User: The target is the phosphocarrier protein HPr from Planctomycetota.

Target sequence: MPDDLEQAQREVVITNRQGLHARPVMKFVDLAMQYPCEVSVINGQQRADGKSPMEMMLLVGVPGTRLTLHARGERAAAALEALAQLIDSKFGED

Starting nanobody sequence: QVQLQESGGGLVQAGGSLRLTCALSERNFNVAAMGWFRQPPGKEREFVASLTVKTGITHYTDSVKGRFTISRDNAENTLYLQMNSLKTEDTAVYYCAAIIYDSTRNGGYHLYWGQGTQVTVSS

Here is the predicted structure of the unmutated complex.
């Protein structure tokens, strides 16, 4: 039953000076891949699979951009906590 | 120096097939991911398909699932997109892209684009 799957959702803001370029994208994807759950990243009408570097690269993520993180499946809440911390630490930039 | 060159585009009737090829300029790049994007007439560039090199995992946009197949050769210097059962809405300029680690450039990972190849599907 889809209702039995763990789900989590969290809003985050991109604050690193260079925004969501290839290095932050790869860090995000590598971290998301450590979790078994599905991860999606939403920017308005744009949606990317958080485990797909190429989809993530199409998201427009300039500094100040608000993103919605969504996860479904095993360890969904833990995945989003880790991903939010990565974003909040500016991907280790700045 | 990283260069990507697409080929294989052209004019084809609906229901037909094309195979796009994307050649990297050298084989020894540290490629993290490769993919295909397209820009239909009057529209923004959109995602088509991708391949993550380490895992072999592929992703496809919904409109091409079951019709398009992304693959990479054994030498790992060429990316393909096999496009079957083509529809008029597949008409676009198709771009190859790669995420490549290059420690000599700011930040390590960088996105590179090819020049594009036109695919036109006529009814």
């Amino acid at each position: 039953m889809p209702d039995d799957l763990e789900q989590a959702q969290r809003e985050v803001v991109i604050t690193n000076r260079q925004g969501l370029h290839a290095r932050p994208v790869m860090k995000f994807v590598d971290l998301a891949m450590q979790y078994p759950c599905e991860v999606s990243v939403i920017n308005g009408q744009q949606r990317a699979d958080g485990k797909s570097p190429m989809e993530m690269m199409l998201l427009v993520g300039v500094p100040g951009t608000r993103l919605t993180l969504h996860a479904r499946g095993e360890r969904a809440a833990a995945a989003l906590e880790a991903l939010a911390q990565l974003i909040d630490s500016k991907f280790g930039e700045d | 120096q990283v260069q990507l060159q697409e080929s294989g585009g052209g004019l084809v009737q609906a229901g037909g097939s094309l195979r796009l090829t994307c050649a990297l300029s050298e084989r020894n790049f540290n490629v993290a991911a490769m993919g295909w994007f397209r820009q239909p007439p009057g529209k923004e560039r959109e995602f088509v398909a991708s391949l993550t090199v380490k895992t072999g995992i592929t992703h496809y946009t919904d409109s091409v699932k079951g019709r398009f197949t992304i693959s990479r050769d054994n030498a790992e210097n060429t990316l393909y997109l096999q496009m079957n059962s083509l529809k008029t809405e597949d008409t676009a300029v198709y771009y190859c892209a790669a995420i490549i680690y290059d420690s000599t450039r700011n930040g390590g990972y960088h996105l590179y684009w090819g020049q594009g190849t036109q695919v036109t599907v006529s009814s």

Expert: The structures and binding changes for every variant are computed predictions, not measurements.

User: Numbering each chain sequentially, what do the binder replacements S50P and I57F do?

Expert: Predicted affinity decreases. In the binder's CDR2, Ser50 hydrogen-bonds to target Ser52 and rests against target Met54, while Ile57 only grazes target Met33. The mutant cannot be placed reliably on the target. Proline removes the hydroxyl and constrains the backbone, and phenylalanine adds bulk, so either could be responsible. The starting design remains the parent sequence.

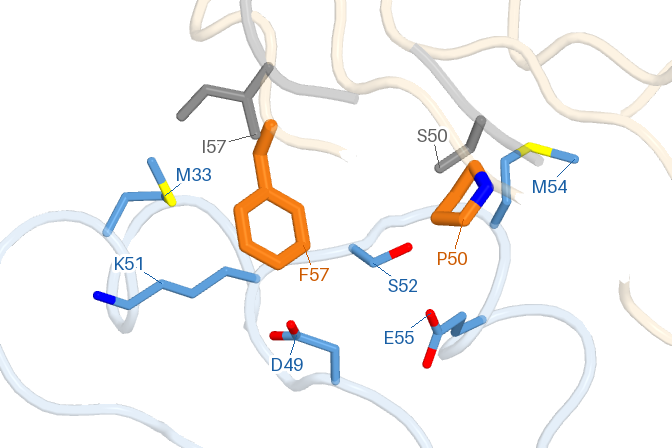
S50P and I57F near target Met33, Ser52 and Met54, with old side chains in gray, new ones in orange and target residues in blue. Only one of the repeated predictions is pictured each time, with dashes for its possible hydrogen bonds; some don't hold up in repeat predictions, and the text doesn't count them.

User: What about I99L with L111F in CDR3?

Expert: The pair is computed to be unfavorable. Binder Ile99 lies against target Met26, Pro53, Met54 and Met57, and binder Leu111 shares the last two. Both replacements stay hydrophobic, which suggests a problem of shape, but the mutant's binding mode is uncertain and their effects cannot be separated.

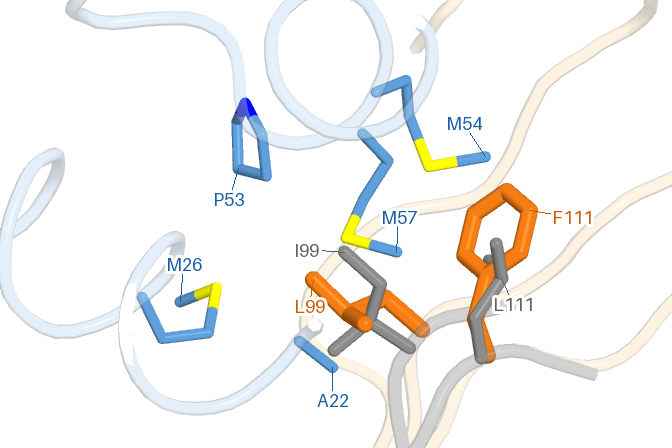
I99L and L111F with target Met26, Pro53, Met54 and Met57.

User: How does G107M fare?

Expert: Predicted affinity is lower. Gly107 in the binder's CDR3 just brushes target Arg23, and with methionine there is no dependable model of the complex. A long side chain may be awkward in this loop, though so faint a contact explains little.

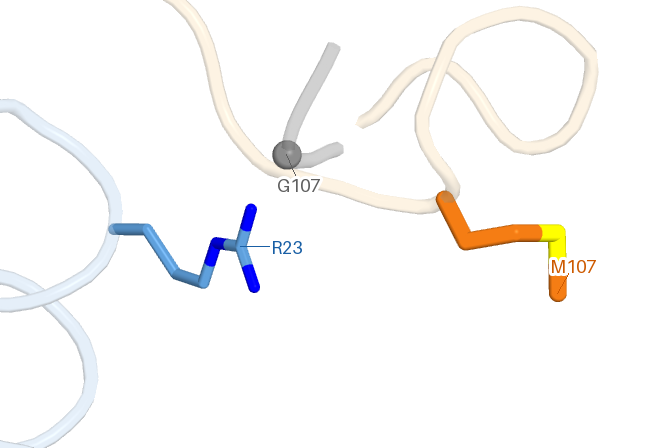
G107M near target Arg23, with the mutant laid onto the parent's pose.

User: And A33M together with S50G?

Expert: The modelled interface deteriorates sharply. Binder Ala33, in CDR1, sits against target Pro53, and binder Ser50 meets target Ser52 and Met54. No convincing arrangement emerges for the mutant. Methionine may be too long for the space by the proline, while glycine gives up the serine's side chain altogether.

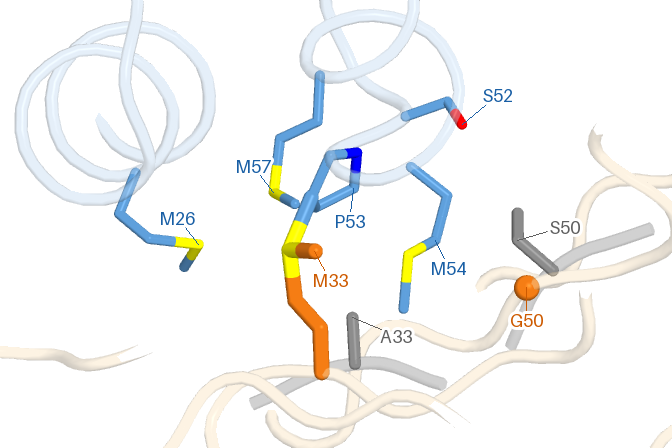
A33M and S50G with target Met26, Ser52, Pro53 and Met54.

User: What happens with A97I?

Expert: Predicted affinity is about the same, so the parent sequence keeps Ala97. Either residue, at the base of CDR3, touches target Met54. In the mutant, binder Thr55 reaches target Met33 and binder His59 hydrogen-bonds to target Glu55, but binder Phe37 loses target Met54 and binder Ile99 loses target Met57. These gains and losses may cancel.

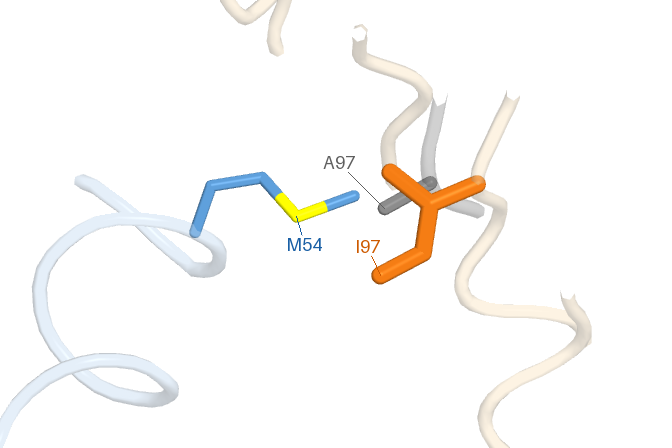
A97I beside target Met54.

User: What does G107P do?

Expert: It is computed to be neutral and is not kept. Glycine's marginal contact with target Arg23 gives way to a proline with no consistent target contact. The loop apparently does not need glycine's flexibility here, even though methionine is unfavorable.

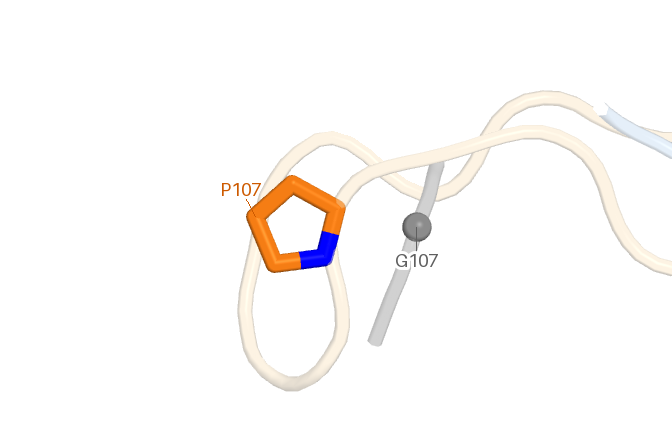
G107P, with the parent laid onto the mutant's pose and no target residue close enough to draw.

User: How about G35L in CDR1?

Expert: Predicted affinity decreases greatly. Binder Gly35 is just within reach of target Met54, and the leucine mutant has no well-defined position on the target. Having no side chain here may leave room for that methionine, room which leucine would fill.

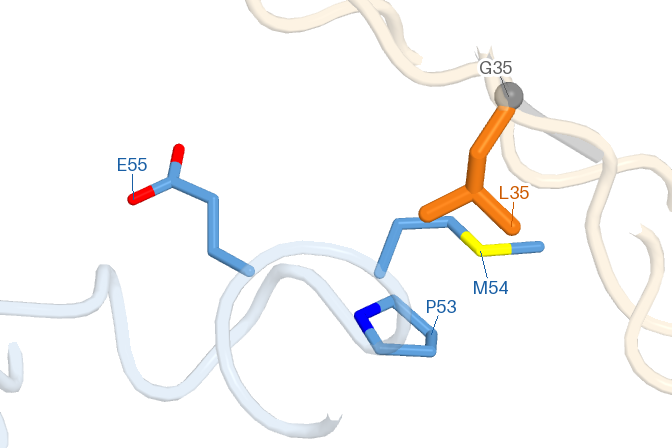
G35L laid onto the parent's pose, near target Pro53, Met54 and Glu55.

User: What is the effect of H110S?

Expert: Predicted affinity increases greatly, and this mutant becomes the parent sequence. Histidine and serine alike only skim target Ala22 from this CDR3 position, but the neighboring binder Tyr109 gains a contact with target Arg23. A smaller residue may let the loop settle and bring the tyrosine ring against the arginine, though the contacts hardly account for the size of the gain.

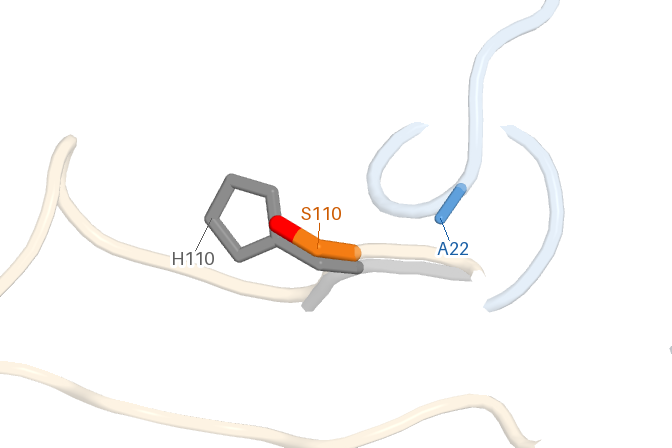
H110S beside target Ala22.

User: What do M34W and L111F do on that background?

Expert: The modelled interface improves, and both replacements join the parent sequence. Binder residue 34, in CDR1, has only a glancing contact with target Met54 before and after. Binder Phe111 meets target Met54 and Met57, as leucine does. Aromatic rings pair well with methionine's polarizable sulfur, which could explain the gain, but this mutant alone cannot assign the credit.

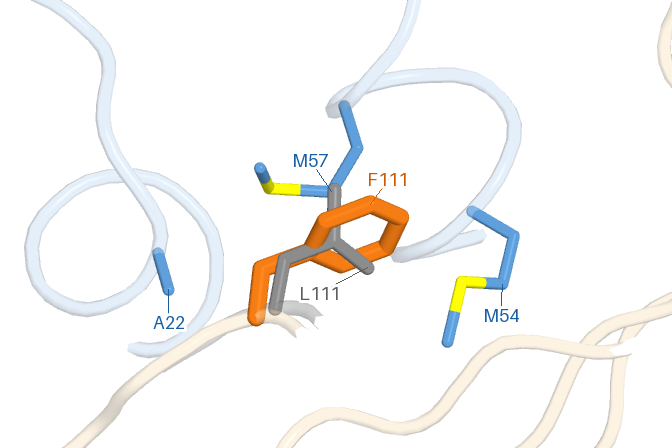
L111F with target Ala22, Met54 and Met57.

User: And F111W?

Expert: Predicted affinity is much lower, so Phe111 stays. Tryptophan still lies against target Met54 and Met57, so the contacts do not explain the drop. Its larger double ring may fit them less comfortably.

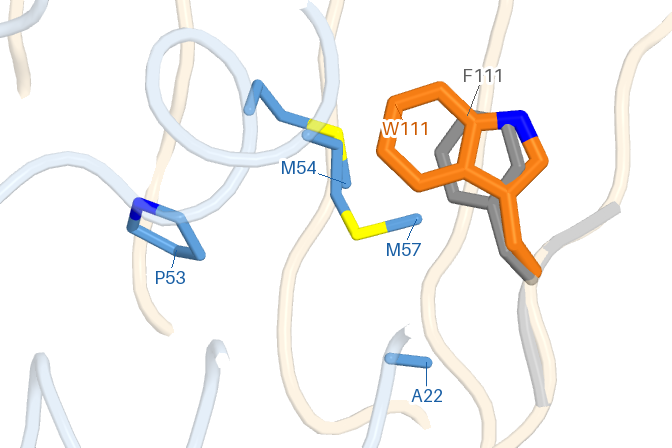
F111W with target Ala22, Pro53, Met54 and Met57.

User: What comes of A97W?

Expert: It is computed to be strongly unfavorable. The methyl group of binder Ala97 touches target Met54, whereas the tryptophan mutant yields no trustworthy complex. Since isoleucine is tolerated in the starting design, there may be some spare room here, but probably too little for an indole.

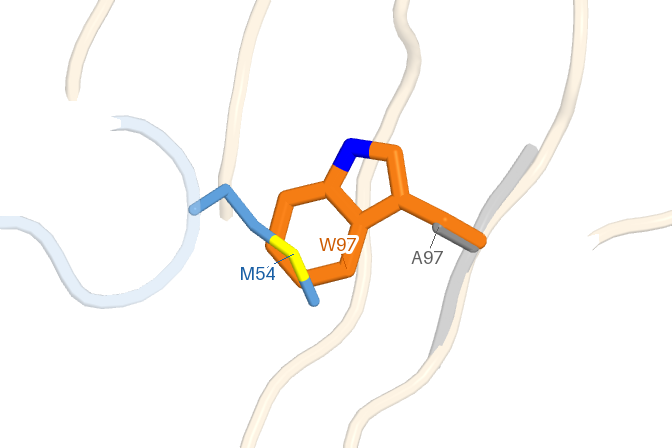
A97W laid onto the parent's pose, beside target Met54.

User: What if residue 34 is reverted, with W34M?

Expert: Predicted affinity is essentially unchanged, and the parent sequence retains Trp34. Both residues only graze target Met54, though the reversion costs binder Ala97 its contact with that methionine. This separates the earlier pair of replacements: L111F appears to supply most of their benefit.

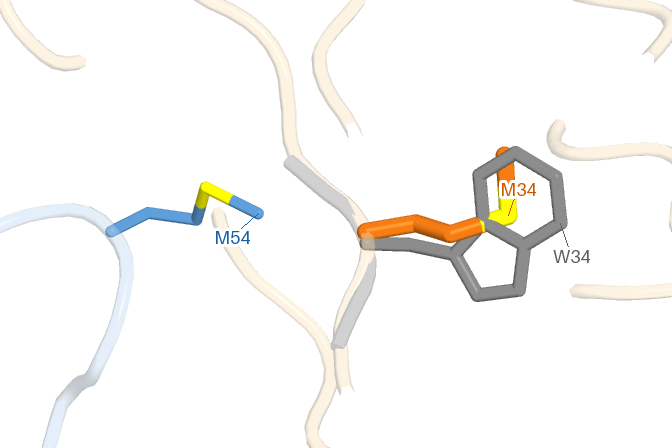
W34M near target Met54.

User: How do G35E and I57E fare together?

Expert: The modelled interface deteriorates severely. In the parent, binder Gly35 borders target Met54 and binder Ile57 now rests on target Met33. The mutant's placement is unresolved. Each replacement would put a negative charge by a nonpolar side chain, and Glu35 would also add bulk, so either or both may be at fault.

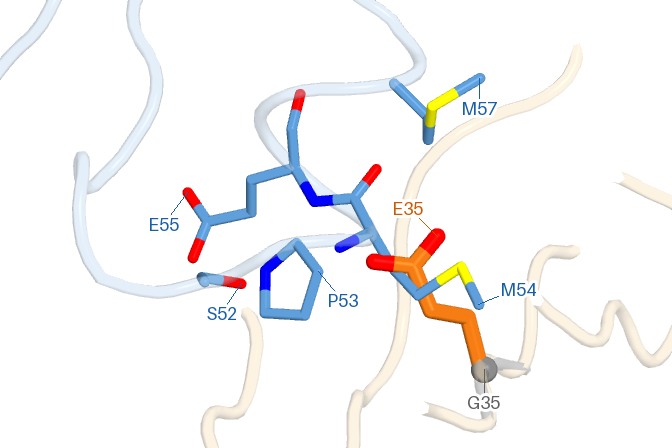
G35E laid onto the parent's pose, near target Pro53, Met54 and Glu55.

User: What about S50H with I99W?

Expert: Predicted affinity decreases steeply. Binder Ser50 hydrogen-bonds to target Ser52 and touches Met54, while binder Ile99 fits against target Met26, Met54 and Met57. The new contacts cannot be read with confidence. Both replacements bring rings into closely fitted sites, making crowding a plausible cause.

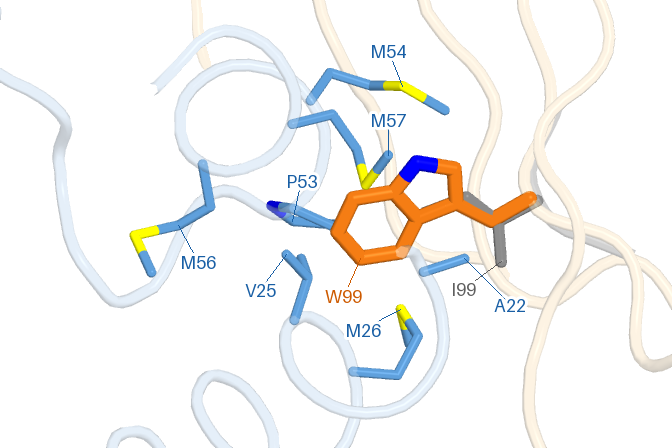
I99W laid onto the parent's pose, among target Met26, Pro53, Met54 and Met57.

User: And G35S with F111I?

Expert: This mutant's predicted affinity is far lower. The parent has Gly35 at the edge of target Met54 and Phe111 against target Met54 and Met57, and the mutant finds no reliable binding mode. Even serine may intrude at position 35, or branched isoleucine may be a poor substitute for the flat ring.

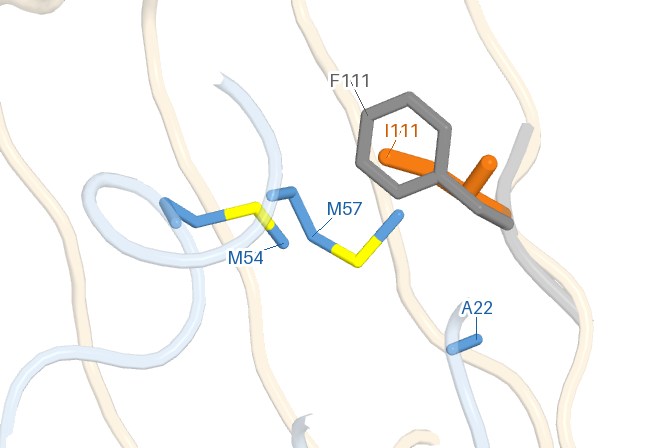
F111I laid onto the parent's pose, with target Ala22, Met54 and Met57.

User: What does A33V do?

Expert: Predicted affinity is higher, and Val33 enters the parent sequence. Where binder Ala33 touches only target Pro53, valine also reaches target Met26 and Met54. CDR2 gives up some contacts: binder Ser50 loses its hydrogen bond to target Ser52, binder Ile57 leaves target Met33, and binder His59 leaves target Lys51. Filling the hydrophobic center with a compact, branched side chain seems to outweigh those losses.

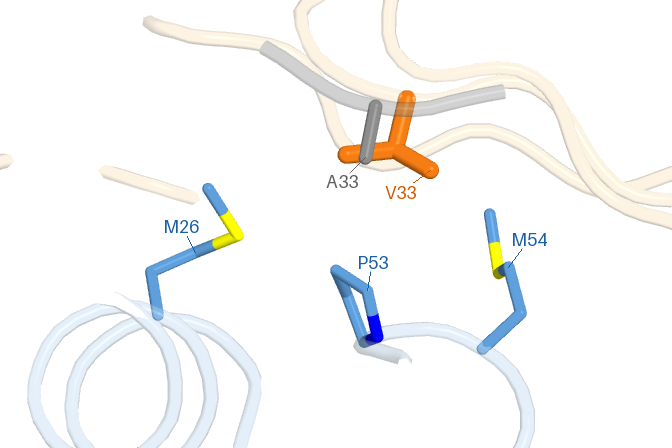
A33V with target Met26, Pro53 and Met54.

User: How does A97L compare with that parent?

Expert: The replacement is computed to be highly unfavorable. Binder Ala97 contacts target Met54, and with leucine the complex is poorly defined. Size alone cannot be the reason, since isoleucine is equally large and is neutral in the starting design. Leucine's different branching may matter, or Val33 and Phe111 may now leave less room around the methionine.

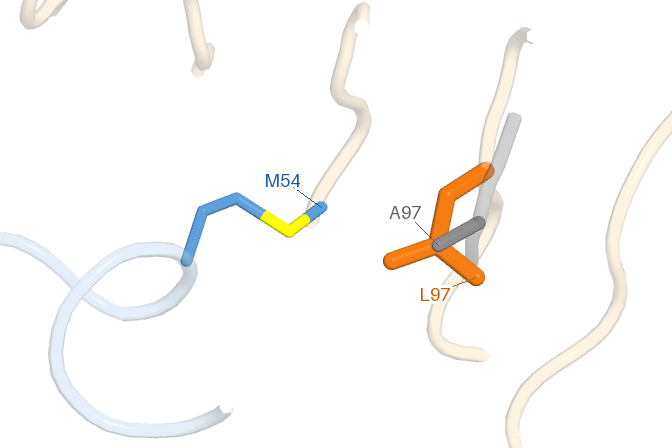
A97L beside target Met54.

User: What happens with I99L and G107I?

Expert: Predicted affinity decreases by a wide margin. Binder Ile99 sits against target Met26, Met54 and Met57, and binder Gly107 lightly meets target Arg23, but the mutant's contacts are uncertain. Both mutants containing I99L are unfavorable, hinting that isoleucine's shape matters. It is never changed alone, however, and G107M shows that position 107 can also carry a cost.

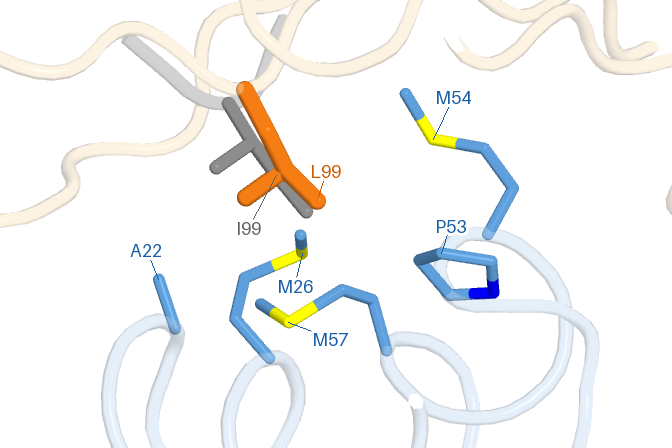
I99L with target Met26, Pro53, Met54 and Met57.

User: And H59P in CDR2?

Expert: The modelled interface holds about level, and the parent sequence keeps His59. Histidine leans on target Ser52, which proline scarcely reaches. That contact seems to contribute little in this background.

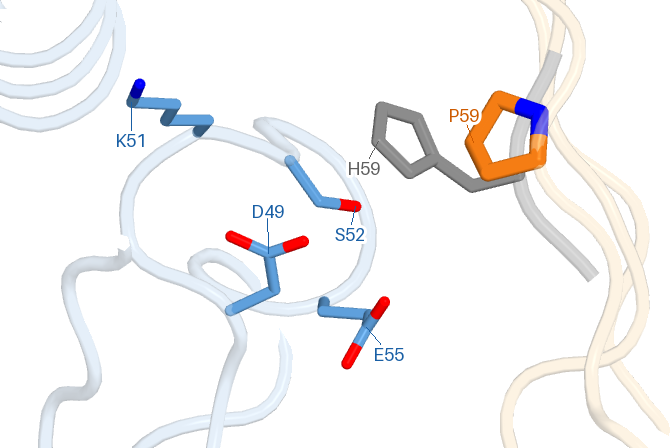
H59P with target Asp49, Lys51, Ser52 and Glu55.

User: Which design is best overall?

Expert: It is the one carrying A33V, M34W, H110S and L111F. Its interface is confidently modelled, and its predicted affinity is far higher than that of the starting nanobody.

Final sequence: QVQLQESGGGLVQAGGSLRLTCALSERNFNVAVWGWFRQPPGKEREFVASLTVKTGITHYTDSVKGRFTISRDNAENTLYLQMNSLKTEDTAVYYCAAIIYDSTRNGGYSFYWGQGTQVTVSS

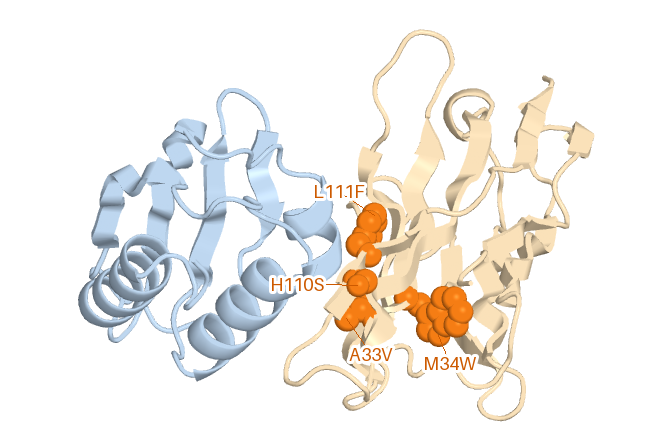
The whole final complex, with the target in pale blue, the binder in pale orange and side chains that differ from the start as orange spheres.

User: What does this target want from a binder?

Expert: The predictions favor a closely fitted hydrophobic surface around target Met54, extending to Met26, Pro53, Met57 and Leu58. Binder Val33, Ser50, Ala97, Ile99 and Phe111 surround Met54, together with framework Phe37 and Phe47. Binder Phe37 and Trp113 cover target Leu58, and the ring of binder Tyr109 spans target Ala22, Arg23 and Met26.

On the binder, they favor modest growth at the center: valine over alanine at 33, and phenylalanine over leucine or tryptophan at 111. At 110 they prefer a small serine to histidine, possibly through its effect on Tyr109. They also support keeping Gly35, Ala97, a small Ser50 and a branched Ile99, although the evidence for the last two comes only from paired replacements. Position 34 accepts methionine or tryptophan, and 59 and 107 each tolerate proline without benefit.

They argue against leucine at 35, leucine or tryptophan at 97, methionine at 107 and, less certainly, charged residues facing the target's methionines. Hydrophobicity alone is not enough for higher predicted affinity, which appears to depend on each side chain's size and shape suiting the space available.